# Mutating a helical minibinder against dynein regulation protein LC7

A phenylalanine sits almost at the tip of the acidic tail of the bacterial dynein regulation protein LC7, a large greasy ring among aspartates and glutamates. It marks one end of the target site for a 74-residue minibinder with four helices.

Target sequence: MANPQMVMYEEEFTLIQEVVDRLVRDANAKVVFIVDKNGQLIAASGEVAEIDTTSLASLTAGNIAATGGIAKLLRENEFATQFHEGESQNIHIQLVGNRVILVVIFDAKSSLGLVRLRVRKATDELNKIFEDLLNKAREPGNSDSPFGEITDEDIDSLFND

Starting binder: SRLEEYKEALRMAREAYRQYKETGSTEKMQELKAYFYEHGMQFLLLLSAIAESPAEFFQFVMKYLVQKIKELSQ

Here is the predicted structure of the unmutated complex.
Amino acid sequence: MANPQMVMYEEEFTLIQEVVDRLVRDANAKVVFIVDKNGQLIAASGEVAEIDTTSLASLTAGNIAATGGIAKLLRENEFATQFHEGESQNIHIQLVGNRVILVVIFDAKSSLGLVRLRVRKATDELNKIFEDLLNKAREPGNSDSPFGEITDEDIDSLFND
Amino acid sequence: SRLEEYKEALRMAREAYRQYKETGSTEKMQELKAYFYEHGMQFLLLLSAIAESPAEFFQFVMKYLVQKIKELSQ
């Protein structure tokens, strides 16, 4: 028996995975992944067995942090979009809502124009999902406690036999 | 078991919250995020990424963990 409240909280992750899966197909990408600004991989799709997305996620977060330093020197708030062109593969990197980093790896089977178009749609969808999740996560309960209406005794009972 | 993993995450969250409230340090909060990653708790990573402060982080994470543990304990 599923708890309907718990199902509602997890729906946003399913929606995010669907956006990432769709982006792979629609952009003709090799890999698409989402990473947080600390380098933790959140979601991935595509040829993930062929590419070390965990290491790329960590390096991408470092890249974004360094680029933030460059932005400051140029008096930019941020460089939200980066494109790195290689001889065989390309990487499009997109900050989404200043919260997560969307990364698209593609080759000659696609193009920067197609990737930019599909990333724009995916970014809009992700931002809406994030807004919905934030609204649900911030729904009032007992705002003075991180546990809401749940007492310390309730929590302690979860750890008993 | 998955239930025991969520219970451990909640224990870590309580310790991290105590550290933050008492000292302002987020060291144990970052350890907790690493635990989420190591155990494939991707929804908790998502909540972590959207939180705008440590206070919000703990609110989102602890509320979800308590509810998840109750669900898995049924």
């Amino acid at each position: 028996m599923a708890n309907p409240q718990m199902v509602m909280y997890e729906e946003e992750f399913t929606l995010i995975q669907e956006v990432v899966d769709r982006l792979v197909r629609d952009a003709n990408a090799k890999v698409v992944f989402i990473v947080d600004k600390n380098g933790q991989l959140i979601a991935a799709s595509g040829e993930v067995a062929e590419i070390d997305t965990t290491s790329l996620a960590s390096l991408t977060a470092g890249n974004i942090a360094a680029t933030g330093g460059i932005a400051k020197l140029l008096r930019e708030n941020e460089f939200a979009t980066q494109f790195h062109e290689g001889e065989s593969q390309n990487i499009h990197i997109q900050l989404v809502g200043n919260r997560v980093i969307l990364v698209v790896i593609f080759d000659a089977k696609s193009s920067l124009g197609l990737v930019r178009l599909r990333v724009r749609k995916a970014t809009d969808e992700l931002n809406k999902i994030f807004e919905d999740l934030l609204n649900k996560a911030r729904e009032p309960g007992n705002s003075d406690s991180p546990f809401g209406e749940i007492t310390d005794e309730d929590i302690d009972s979860l750890f008993n036999d | 078991s998955r239930l025991e993993e969520y219970k451990e995450a909640l224990r870590m969250a309580r310790e991290a919250y105590r550290q933050y409230k008492e000292t302002g340090s987020t060291e144990k909060m970052q350890e907790l995020k690493a635990y989420f990653y190591e155990h494939g708790m991707q929804f908790l990573l998502l909540l972590s990424a959207i939180a705008e402060s440590p206070a919000e982080f703990f609110q989102f994470v602890m509320k979800y963990l308590v509810q998840k543990i109750k669900e898995l304990s049924q």

All structures here are computed, and each verdict reflects a prediction about the interface rather than a measured affinity.

In the starting model, binder helix 1 lies against that ring, Phe159. Helix 2 reaches target Leu41, helix 3 covers a hydrophobic patch including target Phe13, Phe130 and Leu133, and helix 4 meets target Met6, Arg138 and the tail. Each mutant is made from the best design so far and compared with it.

## Q67E

Predicted binding is unchanged by Q67E. In binder helix 4, Gln67 rests against target Met6, which the glutamate only grazes. A salt bridge appears elsewhere, between binder Lys33 and target Asp36, but there is no net benefit and the starting design stays.

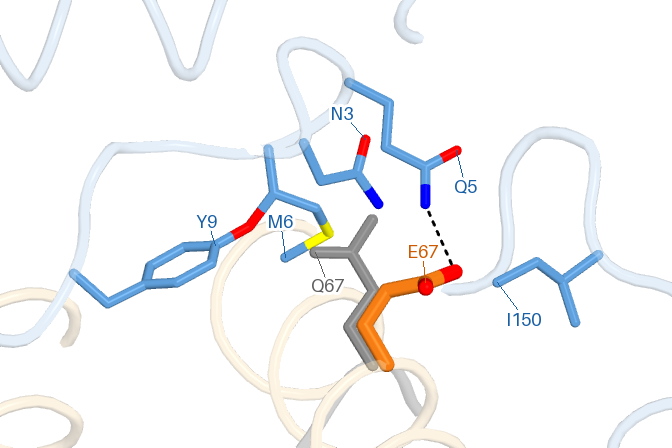
Q67E near target Met6 and Tyr9, with the old side chain in gray, the new one in orange and target residues in blue. Here and below, any dashes link polar atoms that lie close in one sampled model; the text counts only contacts that most of the models share.

## R14I

The R14I mutant ranks about the same and is set aside. Arg14, in binder helix 1, touches target Ile155 and forms a salt bridge with Asp156. Isoleucine keeps only the nonpolar contact, suggesting that the charge pair contributes little.

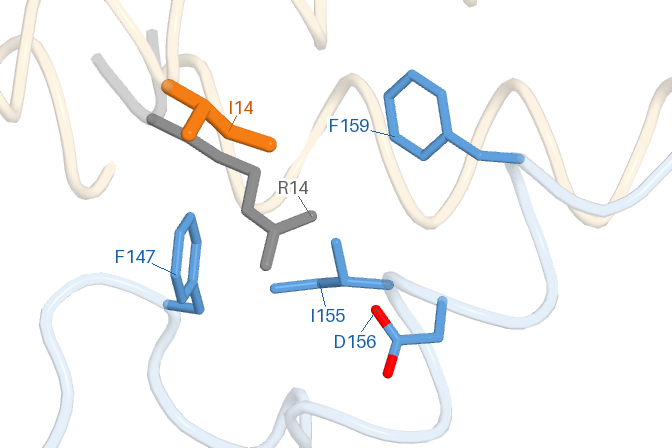
R14I beside target Ile155, Asp156 and Phe159.

## S48N

With S48N, the design is expected to be a stronger binder. Ser48 in binder helix 3 has no consistent partner, whereas the longer asparagine hydrogen-bonds to target Asp36. Binder Lys33 also pairs with Asp36, and binder Arg14 and Arg18 with target Asp152, while helix 3 loses some packing against target Phe130 and Leu133. The amide's extra reach plausibly explains the gain, although the wider shifts may contribute. S48N is carried forward.

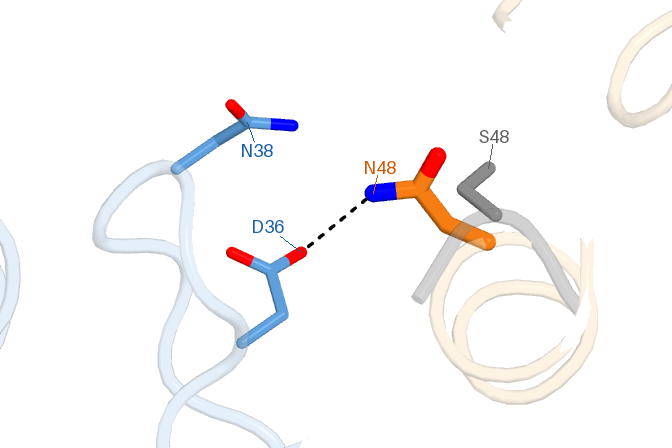
S48N with target Asp36 and Asn38.

## Y37F

Predicted affinity is higher after Y37F. In the best design so far, Tyr37 of binder helix 2 only skims target Gln40 and Leu41. Phenylalanine settles against target Leu41 and Ile42, and binder Leu45 now reaches Ile42 too. Removing the hydroxyl probably lets the ring sit more closely on these aliphatic side chains. Y37F is kept alongside S48N.

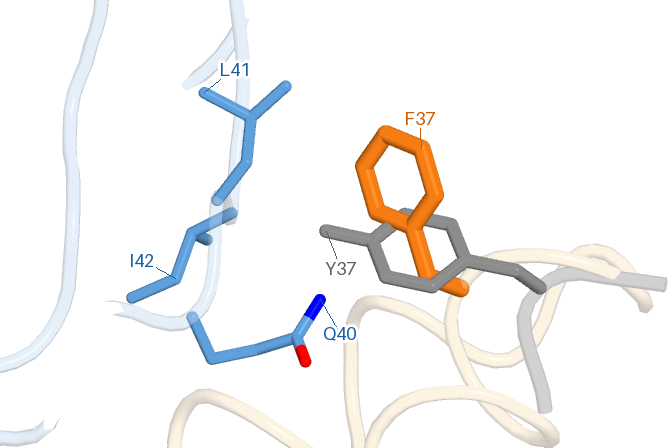
Y37F next to target Gln40, Leu41 and Ile42.

## L45Y

L45Y ranks far worse and is discarded. Leu45 in binder helix 3 lies against target Gln40 and Ile42. Tyrosine gives up Ile42 and hydrogen-bonds to target Asp36, while binder Lys33 loses its links to Asp36 and Asn38, and binder Phe37 leaves target Leu41. The larger ring seems to gain its hydrogen bond at its neighbors' expense.

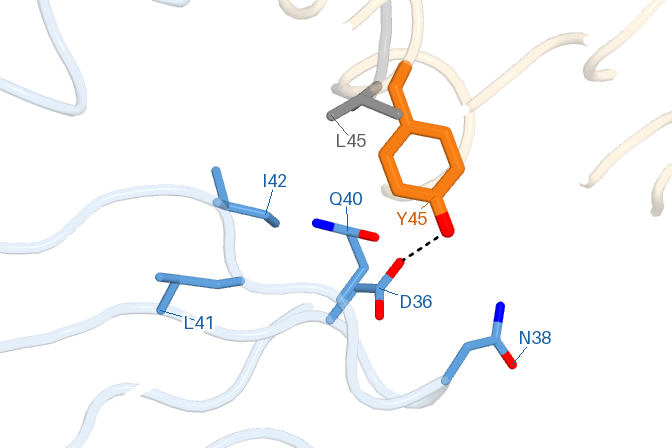
L45Y among target Asp36, Gln40 and Ile42.

## F43H

F43H improves predicted binding. Phe43, in binder helix 3, contacts target Tyr9, Glu10 and Phe13, and histidine retains Tyr9 and Glu10. No new contact accounts for the gain, though a smaller, polar ring may be more comfortable beside the glutamate. The best design so far becomes S48N/Y37F/F43H.

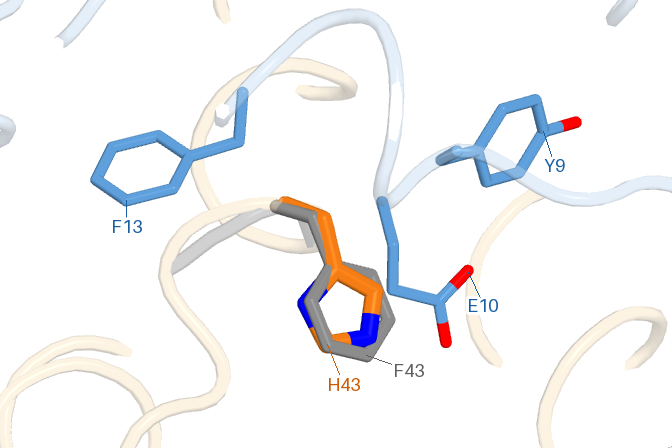
F43H facing target Tyr9, Glu10 and Phe13.

## F60V

The F60V mutant is expected to be a weaker binder. From binder helix 4, Phe60 lies across target Ala137 and Arg138. Valine reaches neither and merely brushes target Tyr9, and binder Ile50 loses contact with target Phe130. A short branched side chain apparently cannot cover the same surface, so Phe60 stays.

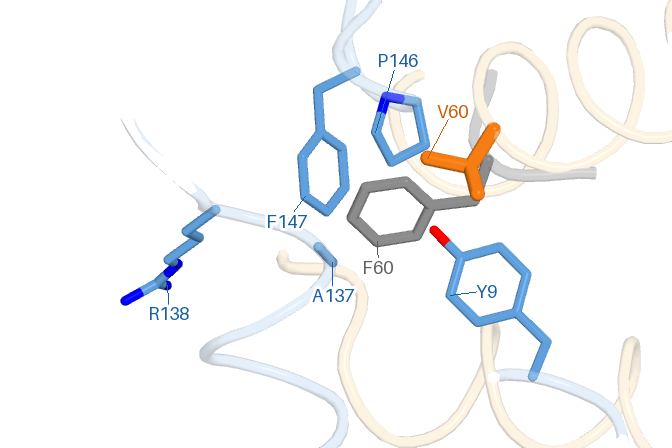
F60V with target Tyr9, Ala137 and Arg138.

## N48L

Predicted affinity is much lower with N48L. Binder Asn48 by now hydrogen-bonds to target Asp36 and Asn38, while leucine makes only glancing contact with them. The side chains are similar in size, which points to polar chemistry as the requirement and fits the earlier gain over the shorter serine. Asparagine is retained.

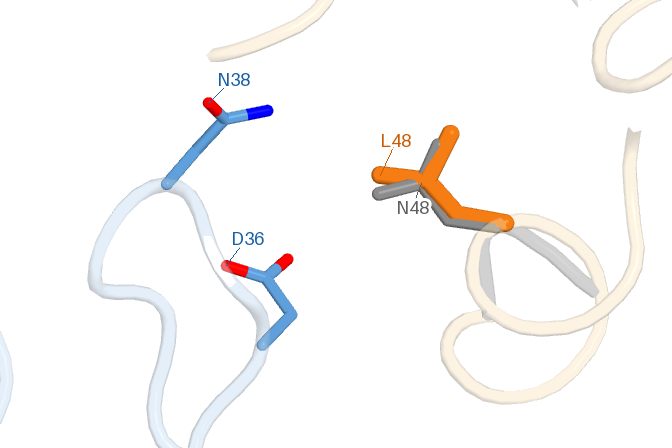
N48L beside target Asp36 and Asn38.

## R14A

R14A leaves predicted binding essentially unchanged and is not adopted. Alanine removes the salt bridges from binder Arg14 to target Asp152 and Asp156, along with most of its contact with Ile155. Binder Arg18 also parts from Asp152. As with R14I, these charge pairs look dispensable, perhaps because water competes well for exposed charges.

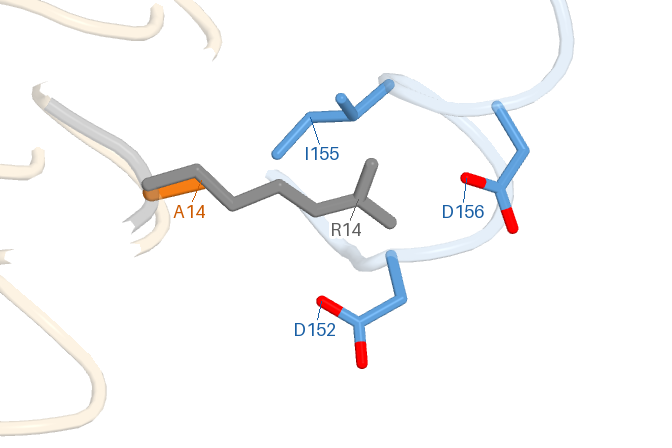
R14A near target Asp152, Ile155 and Asp156.

## K63R

K63R ranks level with the best design so far. Lys63 in binder helix 4 touches target Ile150 and hydrogen-bonds to the backbone of Gly148. Arginine preserves the packing without that bond, which therefore seems to matter little. Lysine remains.

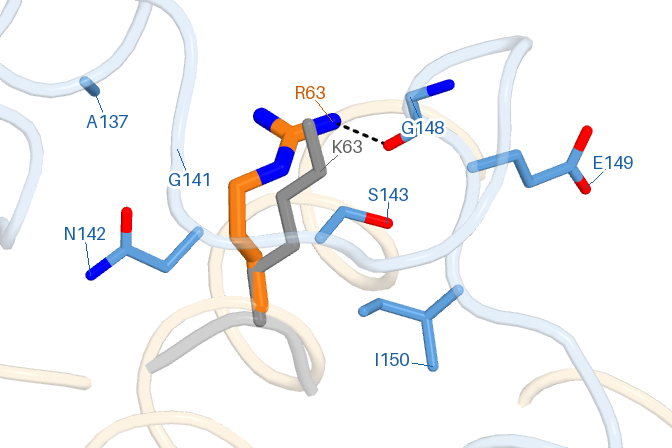
K63R alongside target Gly148, Glu149 and Ile150.

## H43Q

Predicted affinity holds steady with H43Q. Glutamine meets target Tyr9 and Glu10 just as binder His43 does. Elsewhere, binder Lys68 gains a salt bridge to target Glu10, and binder Arg18 loses its bridge to target Asp152. Position 43 evidently needs no ring, and polarity may be what sets both residues apart from phenylalanine. Histidine is kept.

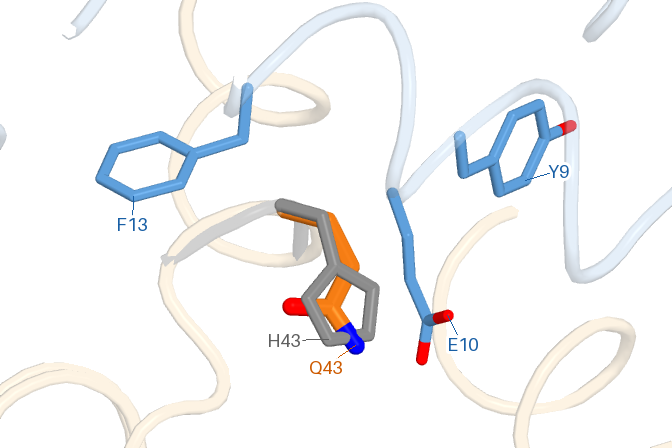
H43Q with target Tyr9, Glu10 and Phe13.

## K33Y

K33Y sharply reduces predicted binding. Lys33, in binder helix 2, forms a salt bridge with target Asp36 and leans on Gln40. Tyrosine has no charge to offer and scarcely reaches Gln40. Binder Asn48 also loses its bond to Asp36, while binder Phe37 and Leu45 slip off target Leu41 and Ile42, respectively. These residues appear to work as a unit, and the mutation is dropped.

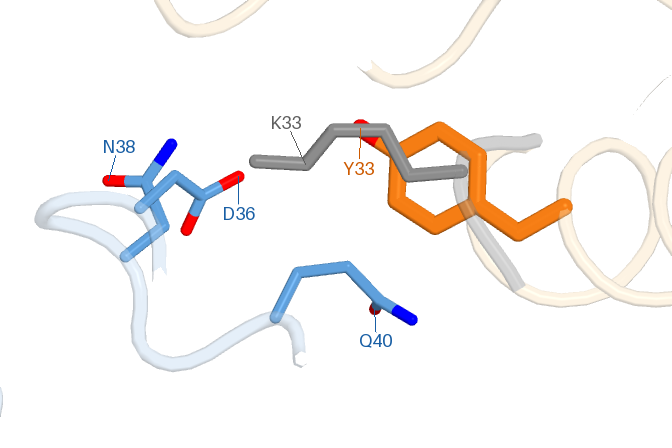
K33Y near target Asp36, Asn38 and Gln40.

## F37L

A much weaker binder is expected from F37L. Leucine loses the hold that binder Phe37 has on target Leu41 and Ile42, and only grazes Gln40. Binder Lys33 and Leu45 lose contacts too. Taken with the tyrosine result, this suggests a need for the reach of an aromatic ring without a polar tip. Phe37 stays.

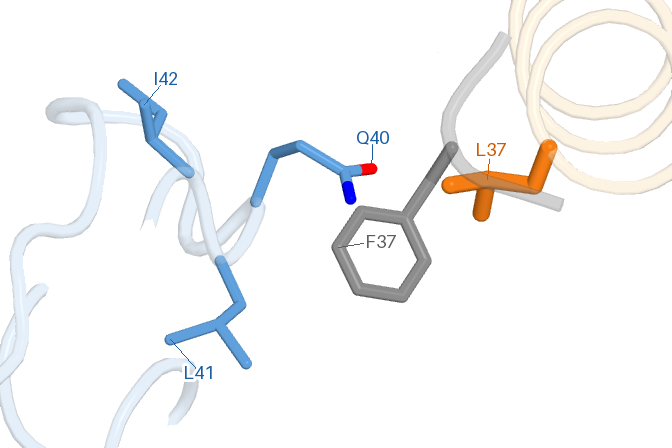
F37L beside target Gln40, Leu41 and Ile42.

## I50R

The I50R mutant ranks far worse and is rejected. Ile50 of binder helix 3 nestles among target Phe130, Leu133 and Leu134. Arginine instead turns to hydrogen-bond with target Tyr9, probably because burying its charge in that patch is costly. Binder Ala49 loses its backbone hydrogen bond to target Arg99, and binder Glu52 its salt bridge to target Arg138.

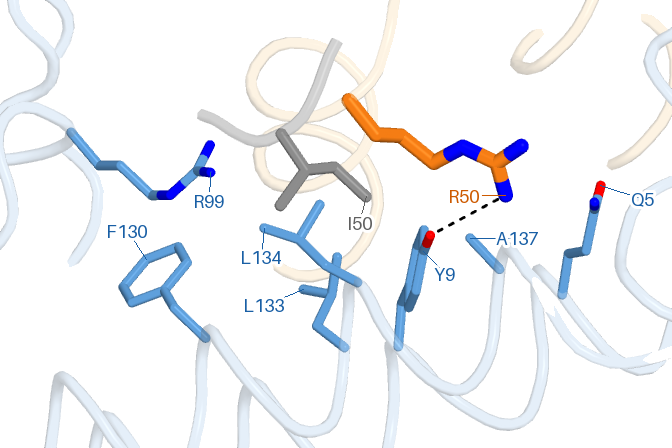
I50R with target Tyr9, Phe130, Leu133 and Leu134.

## V66T

V66T makes no appreciable difference to predicted binding. Val66 in binder helix 4 sits against target Ile150 and Leu158, and threonine, with nearly the same branched shape, does likewise. The site seems to accept a hydroxyl without rewarding it, and valine is retained.

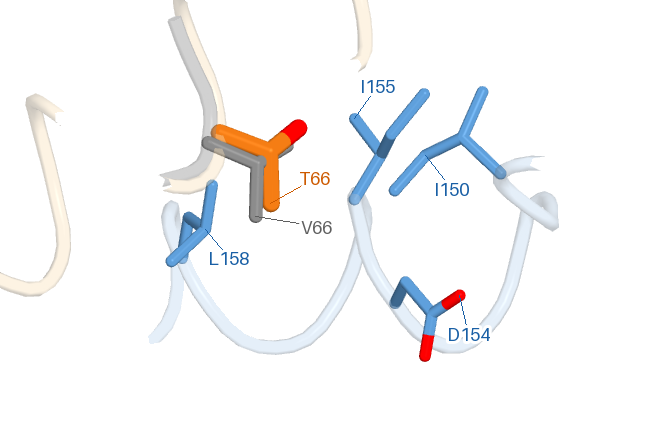
V66T next to target Ile150 and Leu158.

## Q42I

Predicted affinity is far lower for Q42I. Gln42 in binder helix 3 rests on target Phe13. Isoleucine keeps that contact and adds the target's own Ile42, which binder Leu45 then loses. Competition with Leu45 is possible, but the contacts do not clearly explain so large a drop. The binder keeps its glutamine.

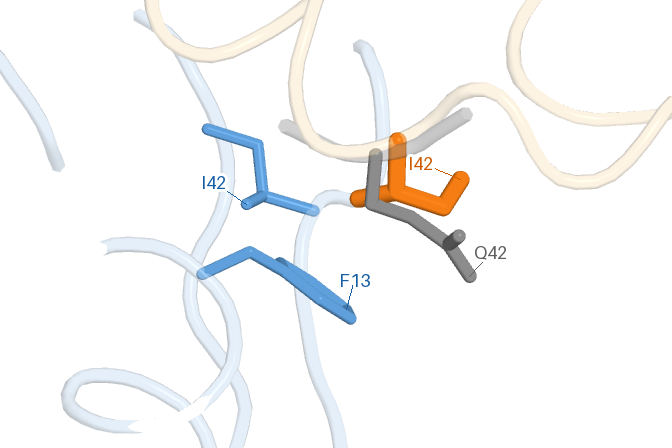
Binder mutation Q42I with target Phe13 and Ile42.

## L10I

L10I ranks about the same. In binder helix 1, either isomer contacts target Ile155 and Phe159, so this hydrophobic stretch of the tail appears indifferent to where the side chain branches. Leucine stays in place.

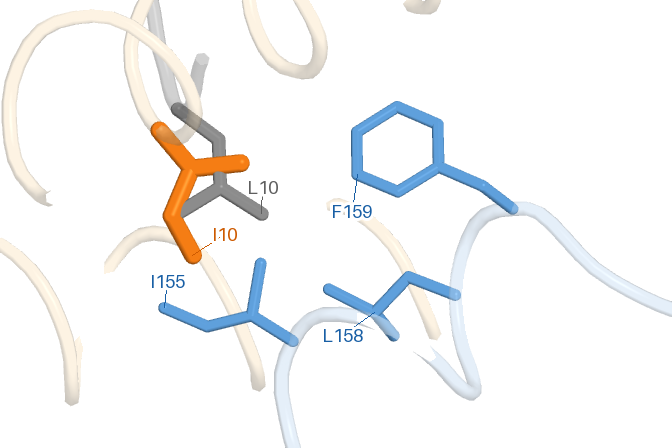
L10I beside target Ile155, Leu158 and Phe159.

## E52H

Predicted binding is unchanged with E52H. Glu52, in the binder loop between helices 3 and 4, forms a salt bridge with target Arg138. Histidine hydrogen-bonds to the same arginine and lies against it, apparently an even trade. The mutation is not carried forward.

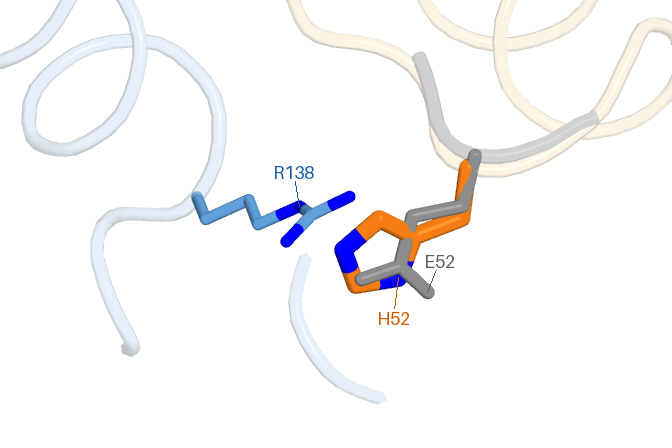
E52H with target Arg138.

## S48N/Y37F/F43H

The best design overall is S48N/Y37F/F43H. It ranks far better than the starting binder, and its interface is predicted with confidence.

Final binder: SRLEEYKEALRMAREAYRQYKETGSTEKMQELKAYFFEHGMQHLLLLNAIAESPAEFFQFVMKYLVQKIKELSQ

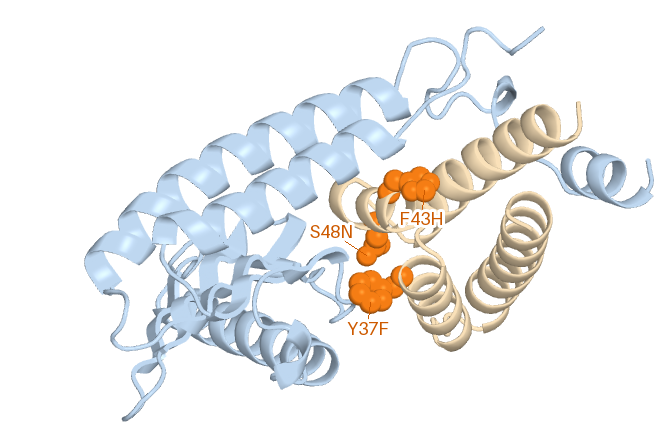
The final complex, with the target in pale blue, the binder in pale orange and the S48N/Y37F/F43H side chains as orange spheres.

## What this target wants from a binder

The predictions favor a close match to the target segment from Asp36 to Ile42. Its polar part is best served by a positive lysine at binder position 33 and a hydrogen-bonding asparagine at 48, and its nonpolar part by phenylalanine at 37 and leucine at 45. Tyrosine at 33 or 45, or leucine at 37 or 48, greatly reduces predicted binding.

Against the target's helices, the models favor a hydrophobic isoleucine at binder position 50, facing target Phe130, Leu133 and Leu134, and a large ring at 60, covering target Ala137 and Arg138. Near target Glu10 and Phe13 they prefer polar binder residues: glutamine at 42, and histidine or glutamine at 43. They argue against arginine at 50, a small side chain such as valine at 60, and isoleucine at 42.

Binder positions 10, 14, 63 and 66, which face the target's tail, tolerate the mutations tried, as do 52 and 67. Across the site, an added contact does not guarantee higher predicted affinity, so check what a new side chain does to its neighbors as well as what it touches.